# Stepwise replacements in a nanobody against a RelE/ParE family toxin

The surface covered by this nanobody combines a helical face, carrying aromatic, aliphatic and acidic side chains, with neighboring strands and loops. It belongs to a type II toxin-antitoxin system RelE/ParE family toxin from Flavobacterium. All structures and binding outcomes here were computed, and none was measured.

Target sequence: MDKYAIEMLFWAEQDLNEIALYYKSLSNELGDKFYYQVRKVIESLKVNPFYQTDFGNIRKIPVQKFPYKVFFKVDEENKIVYIEAIISDHILPFSTKIK

Starting nanobody: QVQLQESGGGLVQAGGSLRLSCAASGTLSEISPIGWYRQAPGKQREWVAGITGGGNTEYADFVKGRFTISRDNAKNTVFLQMNSLKPEDTAVYYCNRLGPFGFKPYGPWGKGTQVTVSS

This is the structural model for those sequences.
Amino acid sequence: MDKYAIEMLFWAEQDLNEIALYYKSLSNELGDKFYYQVRKVIESLKVNPFYQTDFGNIRKIPVQKFPYKVFFKVDEENKIVYIEAIISDHILPFSTKIK
Amino acid sequence: QVQLQESGGGLVQAGGSLRLSCAASGTLSEISPIGWYRQAPGKQREWVAGITGGGNTEYADFVKGRFTISRDNAKNTVFLQMNSLKPEDTAVYYCNRLGPFGFKPYGPWGKGTQVTVSS
């Protein structure tokens, strides 16, 4: 039973499109698998979005089998999950090294 | 649609300082990774510094120790504090959202802000 609406913010939509295009360029099957795993994350967030926070109010959840995480915020008052980015810590050159 | 606008450039003598601003016209998500780039006349655009949503920073070797990138999410703004400026820092400076593949810039380039360092 869904408890939360999902709102994909502009940059997250662009992230999704860029990654999906990359995997589709390798094969349609790989593109479809990536989309499926992102869809699974989104469906889980509709039910229970209270995953461990990364910093401040931002939460993250991995896209299974792919090196990306979905980053999101939860508006509990309005029951909305805002998907803010789909990015990989392994691709960003400065991820976690300074902590 | 979110657009990023650069400001804060100007003419400064070598050894001086400037603070550049990258302001969003819409809500800038605090998770959005932002990078600064620069382009001198006749040169290719090059990455200068980046900041993740979590506040982790990275700098190109040619600016380490002199430049500091920071963000103020309440103001929807990312800053580049440039100290100990050299004539070779003369360029148009741009900010952009980093894509999911590291240093790659994501959206269209703005007009940039001119930084001119005289000797």

Numbering is sequential along each chain and follows no antibody scheme. Initially, the binder's CDR3 lay along the helical face, from target Trp11 to Tyr22, while CDR1 met the strands around target Phe71, Lys73 and Glu84. Each step altered the binder and was compared with the incumbent, the best design up to that point.

## Step 1: Gly54Asp

Gly54, in CDR2, only grazed target Phe55. With aspartate there, predicted binding was essentially unchanged, and the starting design stayed. Asp54 found no lasting partner, although the pose shifted and binder Pro100 gained a backbone hydrogen bond with target Ser88.

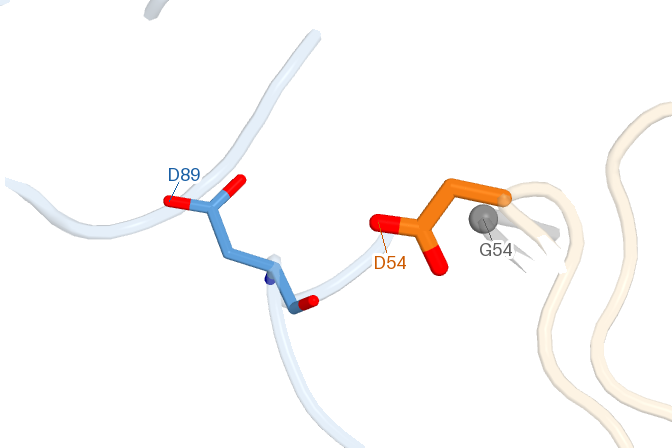
Gly54Asp near target Asp89, with the old binder laid onto the new pose; close-ups show old side chains in gray, new ones in orange and target residues in blue. Dashes in these pictures mark polar contacts in a single prediction; a bond that most other predictions lack is treated as absent in the text.

## Step 2: Ile31Gln + Tyr106Thr

Ile31 of CDR1 nestled among target Phe55, Ile58, Phe71, Glu84 and Ala85. Tyr106 of CDR3 lay against target Trp11, Gln14 and Glu18 and hydrogen-bonded to the helix backbone. The predicted effect was about neutral, and neither replacement was kept. Gln31 retained only Ile58 and Phe71, and Thr106 only Trp11. New contacts from binder Gln3 and Leu28 to Trp11 may have compensated.

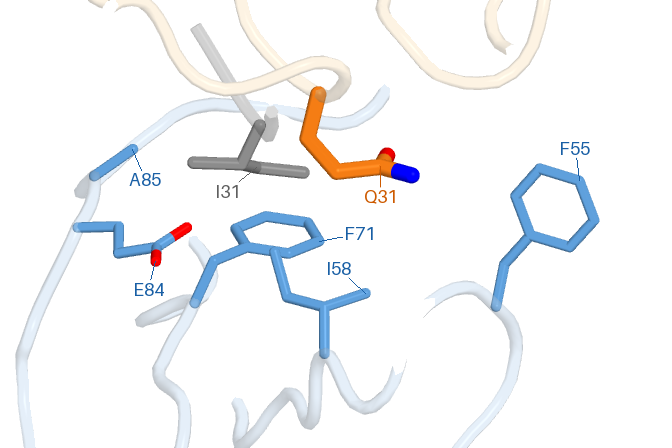
Ile31Gln with target Phe55, Ile58, Phe71, Glu84 and Ala85.

## Step 3: Gly50Ala

Gly50, in CDR2, had no consistent contact with the target. Predicted binding improved with alanine, and this variant became the incumbent. The added methyl group touched target Phe94, suggesting that it supplied nonpolar surface where glycine offered none.

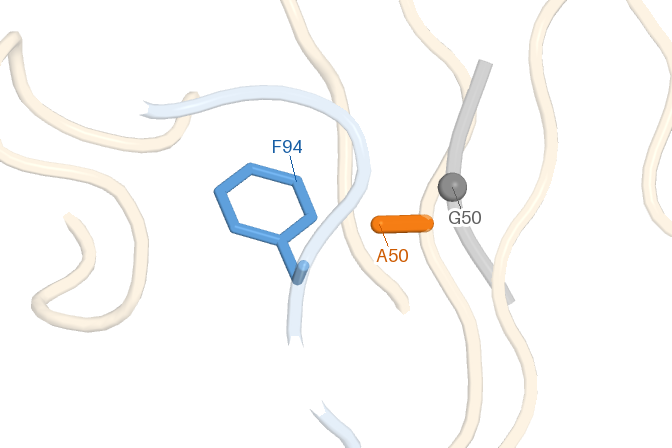
Gly50Ala with target Phe94.

## Step 4: Thr52Ser

Thr52, also in CDR2, lacked a stable target partner. The calculation disfavored serine, so threonine stayed. Ser52 merely brushed target Leu92, and the contacts do not explain the loss.

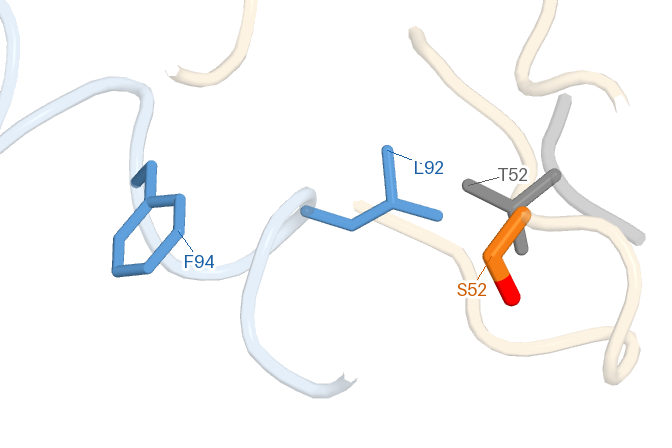
Thr52Ser with target Leu92 and Phe94.

## Step 5: Gly53Asp + Tyr59Leu

Within CDR2, Gly53 skimmed target Phe55, while Tyr59 made no regular contact. The double replacement was less likely to bind, by the model, and was dropped. The variant could not be placed reliably on the target, leaving no contacts to interpret and no way to apportion the loss.

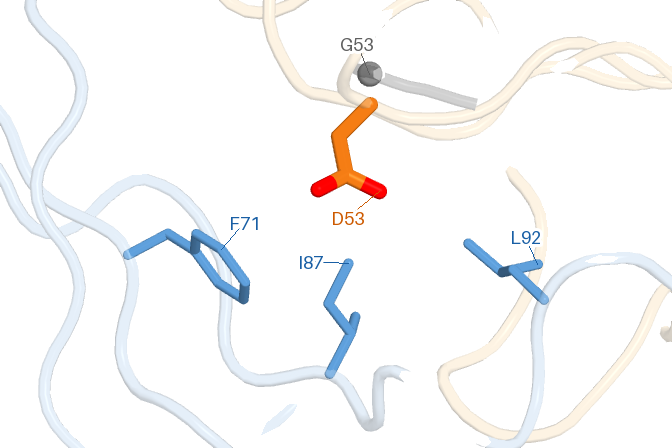
Gly53Asp with target Phe71, Ile87 and Leu92, the variant laid onto the earlier design's pose.

## Step 6: Glu58Asn

Glu58 of CDR2 rested against target Phe94. Asparagine reduced predicted binding and was not kept. Asn58 lost steady contact with the target, probably because it was too short, and a new contact between binder Phe103 and target Pro93 did not make up for it.

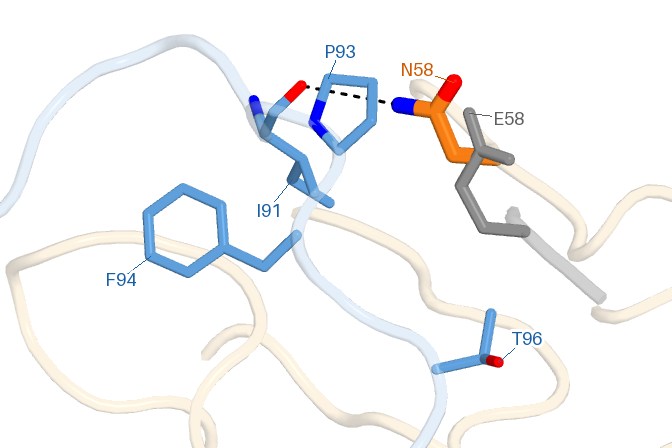
Glu58Asn with target Ile91, Pro93, Phe94 and Thr96.

## Step 7: Phe101Leu

Phe101, in CDR3, touched target Glu18, Ile19, Tyr22 and Tyr68. Leucine was computed to be favorable and joined Ala50 in the incumbent. It gave up Tyr68 but kept the helical partners. A smaller aliphatic group may fit this largely nonpolar patch more comfortably than a rigid ring.

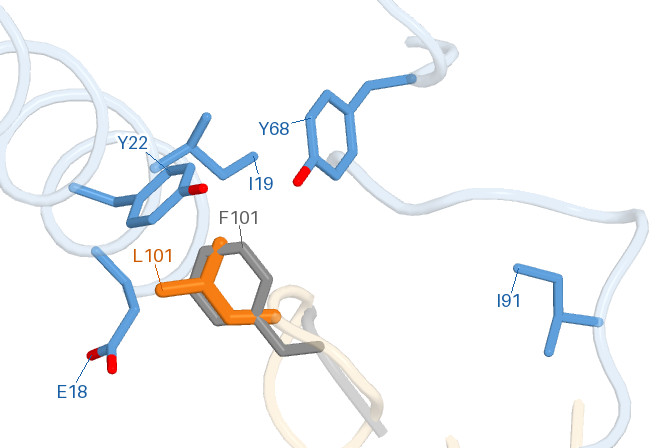
Phe101Leu with target Glu18, Ile19, Tyr22, Tyr68 and Ile91.

## Step 8: Pro100Lys + Phe103Ile

In CDR3, Pro100 sat among target Asp15, Glu18, Ile19, Tyr68 and Ile87, and Phe103 leaned on target Pro93. The predicted effect was strongly negative, and the incumbent stood. In a shifted pose, Lys100 touched only Glu18, while Ile103 met target Ile98. Losing proline's snug fit is a plausible cause, but either replacement could have contributed.

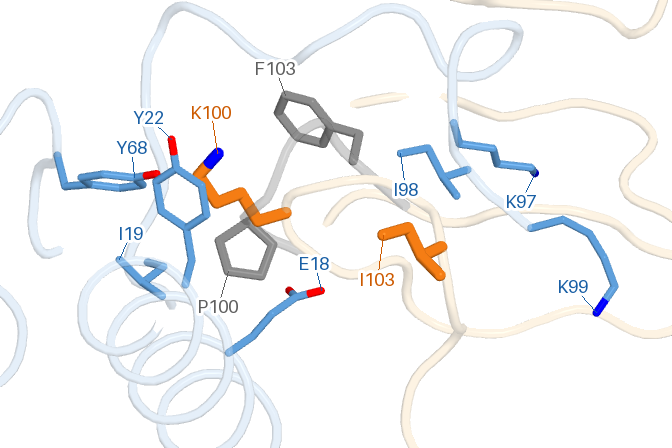
Pro100Lys + Phe103Ile with target Glu18, Ile19, Tyr22, Tyr68, Lys97, Ile98 and Lys99.

## Step 9: Leu101Arg

Leu101 of CDR3 contacted target Glu18, Ile19 and Tyr22. Arginine made the design much less likely to bind, by the model, so leucine remained. Arg101 touched Ile19, Tyr22 and Tyr68 but formed no salt bridge with Glu18. An unpaired charge on a nonpolar patch probably cost more than the contacts returned.

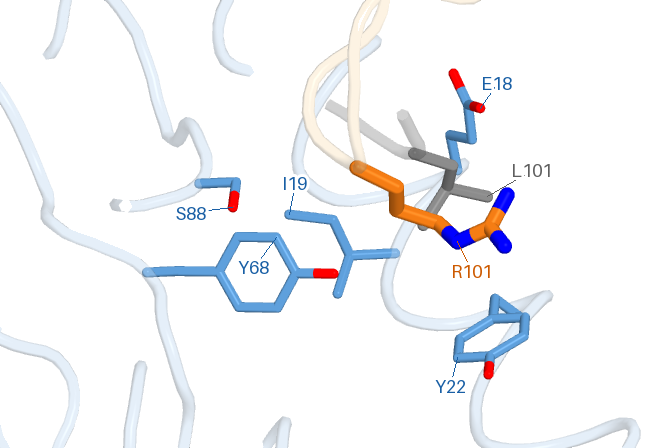
Leu101Arg with target Glu18, Ile19, Tyr22, Tyr68 and Ser88.

## Step 10: Arg97Ile + Phe103Met

Arg97, at the base of CDR3, lay against target Trp11 and formed a salt bridge with Asp15, while Phe103 touched target Pro93. The calculation strongly disfavored the pair, which was discarded. Ile97 had no lasting partner, and Met103 met target Phe94. The pose moved, taking the binder's N-terminus away from target Phe10 and Trp11. The missing salt bridge may have been responsible, though this step could not separate the replacements.

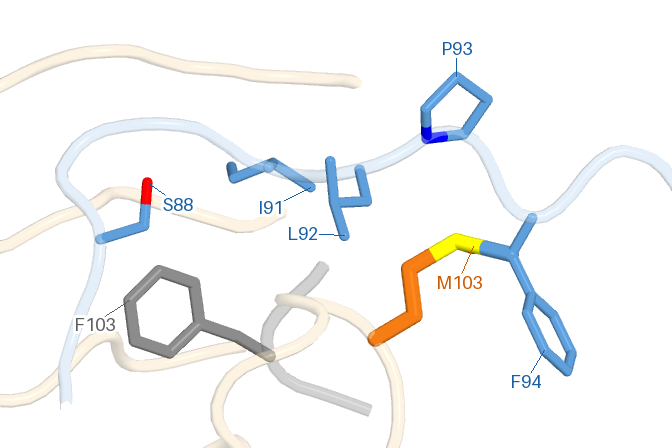
Phe103Met with target Ser88, Ile91, Leu92, Pro93 and Phe94.

## Step 11: Arg97Ser

Here only Arg97, the partner of target Trp11 and Asp15, was replaced. Predicted binding fell sharply, and arginine stayed. Ser97 held neither residue, the pose shifted, and the N-terminal contacts vanished again. Arginine's long, positively charged side chain appears to anchor the binder, covering the tryptophan ring while pairing with the aspartate.

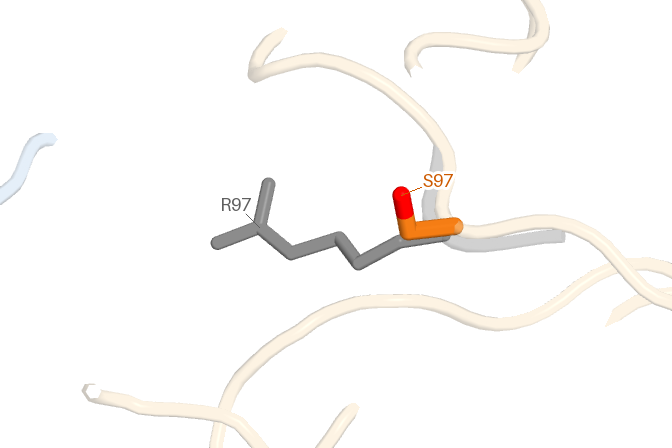
Arg97Ser, with the old binder laid onto the new pose and no target residue close enough to draw.

## Step 12: Pro100Gly

Pro100 of CDR3 occupied the space bordered by target Asp15, Glu18, Ile19, Tyr68 and Ile87. Glycine was computed to be highly unfavorable and was rejected. Gly100 made a backbone hydrogen bond to Asp15 but lost the ring's packing. Proline probably both fills this space and stiffens the loop, which would also fit step 8.

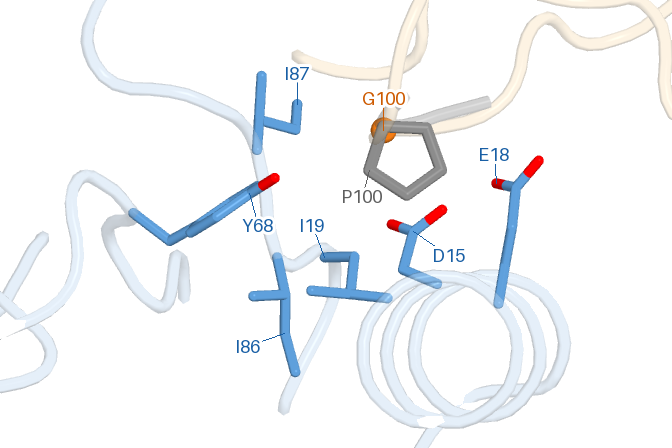
Pro100Gly with target Asp15, Glu18, Ile19, Tyr68, Ile86 and Ile87.

## Step 13: Phe103Leu

The ring of Phe103, in CDR3, lay on target Pro93. Leucine had a negative predicted effect, leaving the incumbent in place. Leu103 touched target Leu92 instead. Aromatic rings stack well against proline, which may matter here, since the isoleucine and methionine variants had also lost Pro93.

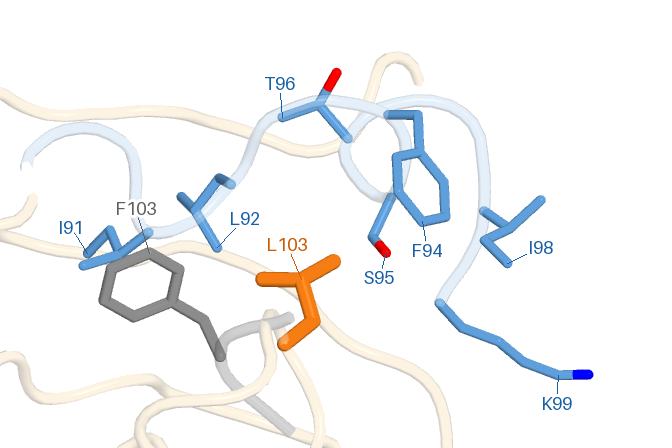
Phe103Leu with target Ile91, Leu92, Phe94, Ser95, Thr96, Ile98 and Lys99.

## Step 14: Glu30Ser + Gly54Ala

Glu30 of CDR1 lay against target Phe55 and Ile58, and Gly54 of CDR2 lightly touched Phe55. Together the replacements reduced predicted binding, and neither was retained. Ser30 scarcely reached Ile58, Ala54 met target Asp89, and the shifted binder lost its N-terminal contacts with target Phe10 and Trp11. The shorter side chain at position 30 may have mattered, but it was not tested alone.

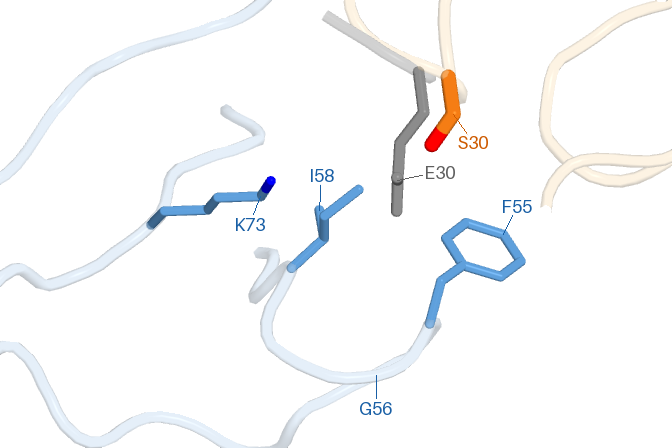
Glu30Ser with target Phe55, Gly56, Ile58 and Lys73.

## Step 15: Thr52Ser + Leu101Ile

In the incumbent, Thr52 of CDR2 now touched target Pro93, while Leu101 of CDR3 met target Glu18, Ile19 and Tyr22. The calculation favored the combination, and both replacements were carried forward. Ile101 kept the same partners. Ser52 touched target Leu92, and both it and binder Asn56 hydrogen-bonded to the backbone of target His90. Serine alone had been disfavored in step 4, so either its value depended on the surrounding design or isoleucine outweighed its cost.

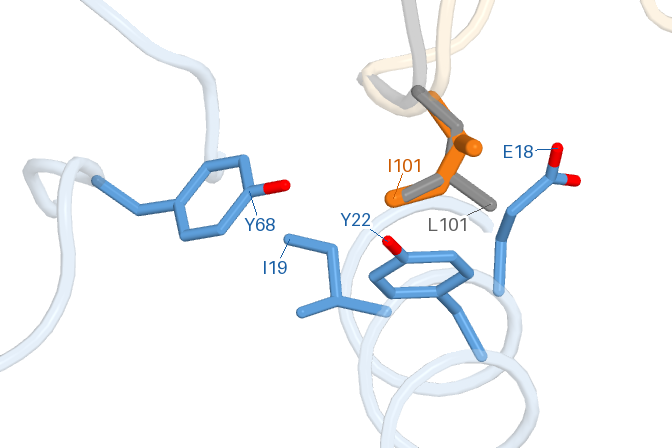
Leu101Ile with target Glu18, Ile19, Tyr22 and Tyr68.

## Step 16: Arg97Lys + Ile101Gln

Within CDR3, Arg97 engaged target Trp11 and Asp15, and Ile101 covered target Glu18, Ile19 and Tyr22. Predicted binding was greatly reduced, and the incumbent was kept. The model found no dependable placement for this variant. Lysine preserves the charge but lacks arginine's flat guanidinium group, and glutamine brings polarity to a nonpolar patch, so either could have been at fault.

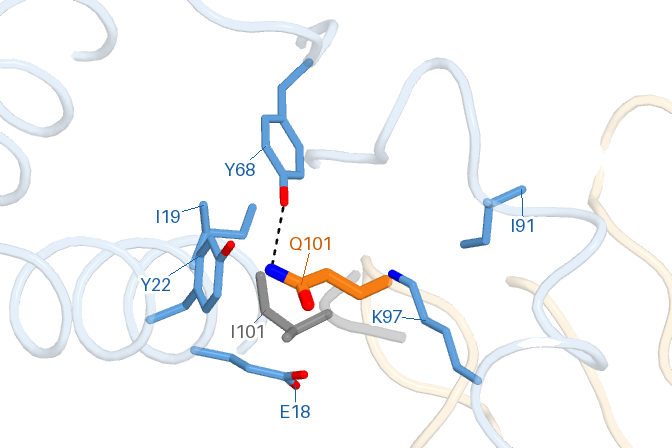
Ile101Gln with target Glu18, Ile19, Tyr22, Tyr68, Ile91 and Lys97.

## Step 17: Arg97Ser

Arg97, still paired with target Trp11 and Asp15, was replaced by serine in the newer incumbent. The predicted effect was strongly negative, and arginine was retained. As in step 11, Ser97 lost both partners and the pose shifted. The replacements adopted since then apparently could not substitute for this anchor.

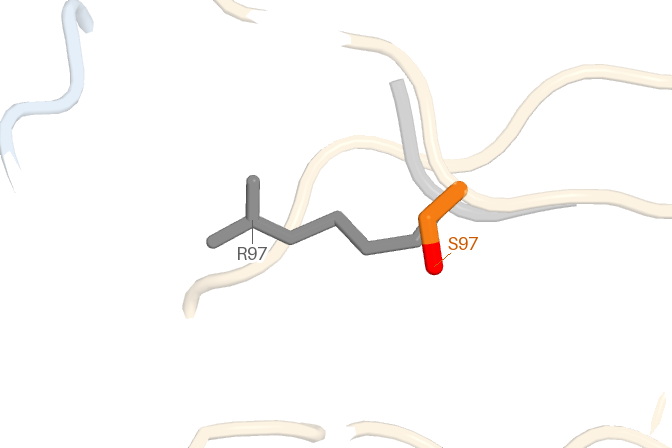
Arg97Ser, with the previous binder laid onto the new pose and no target residue near enough to show.

## The resulting design

The best design came from step 15 and differed from the start by Gly50Ala + Thr52Ser + Phe101Ile. It was far more likely to bind than the starting nanobody, by the model, and its interface was predicted with confidence.

Final nanobody: QVQLQESGGGLVQAGGSLRLSCAASGTLSEISPIGWYRQAPGKQREWVAAISGGGNTEYADFVKGRFTISRDNAKNTVFLQMNSLKPEDTAVYYCNRLGPIGFKPYGPWGKGTQVTVSS

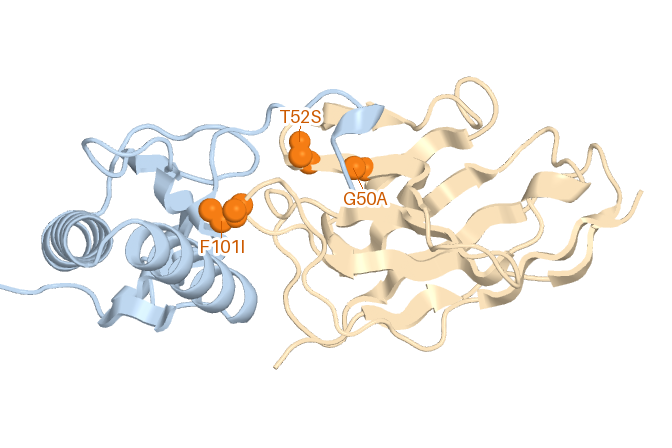
The final complex, with the target in pale blue, the binder in pale orange and the side chains that differ from the start as orange spheres.

## What this target wants from a binder

The predictions favored a close fit between CDR3 and the helical face. That meant arginine at binder position 97 for target Trp11 and Asp15, proline at 100, and leucine or isoleucine at 101 against target Ile19 and Tyr22. Near target Leu92 and Pro93, they favored phenylalanine at binder position 103 and a side chain with glutamate's reach at 58.

In CDR2, alanine was preferred to glycine at 50, although its Phe94 contact did not persist in the final model. Serine at 52 was favored only alongside Ile101. Binder Glu30, which formed a salt bridge with target Lys73 in the final model, seems worth keeping, though it was never replaced alone. Binder Ile31 and Tyr106 made broad contacts, yet replacing them together changed the prediction little.

The calculations argued most strongly against removing binder Arg97 or Pro100, and against placing a positive charge at 101, even with an acidic target residue nearby.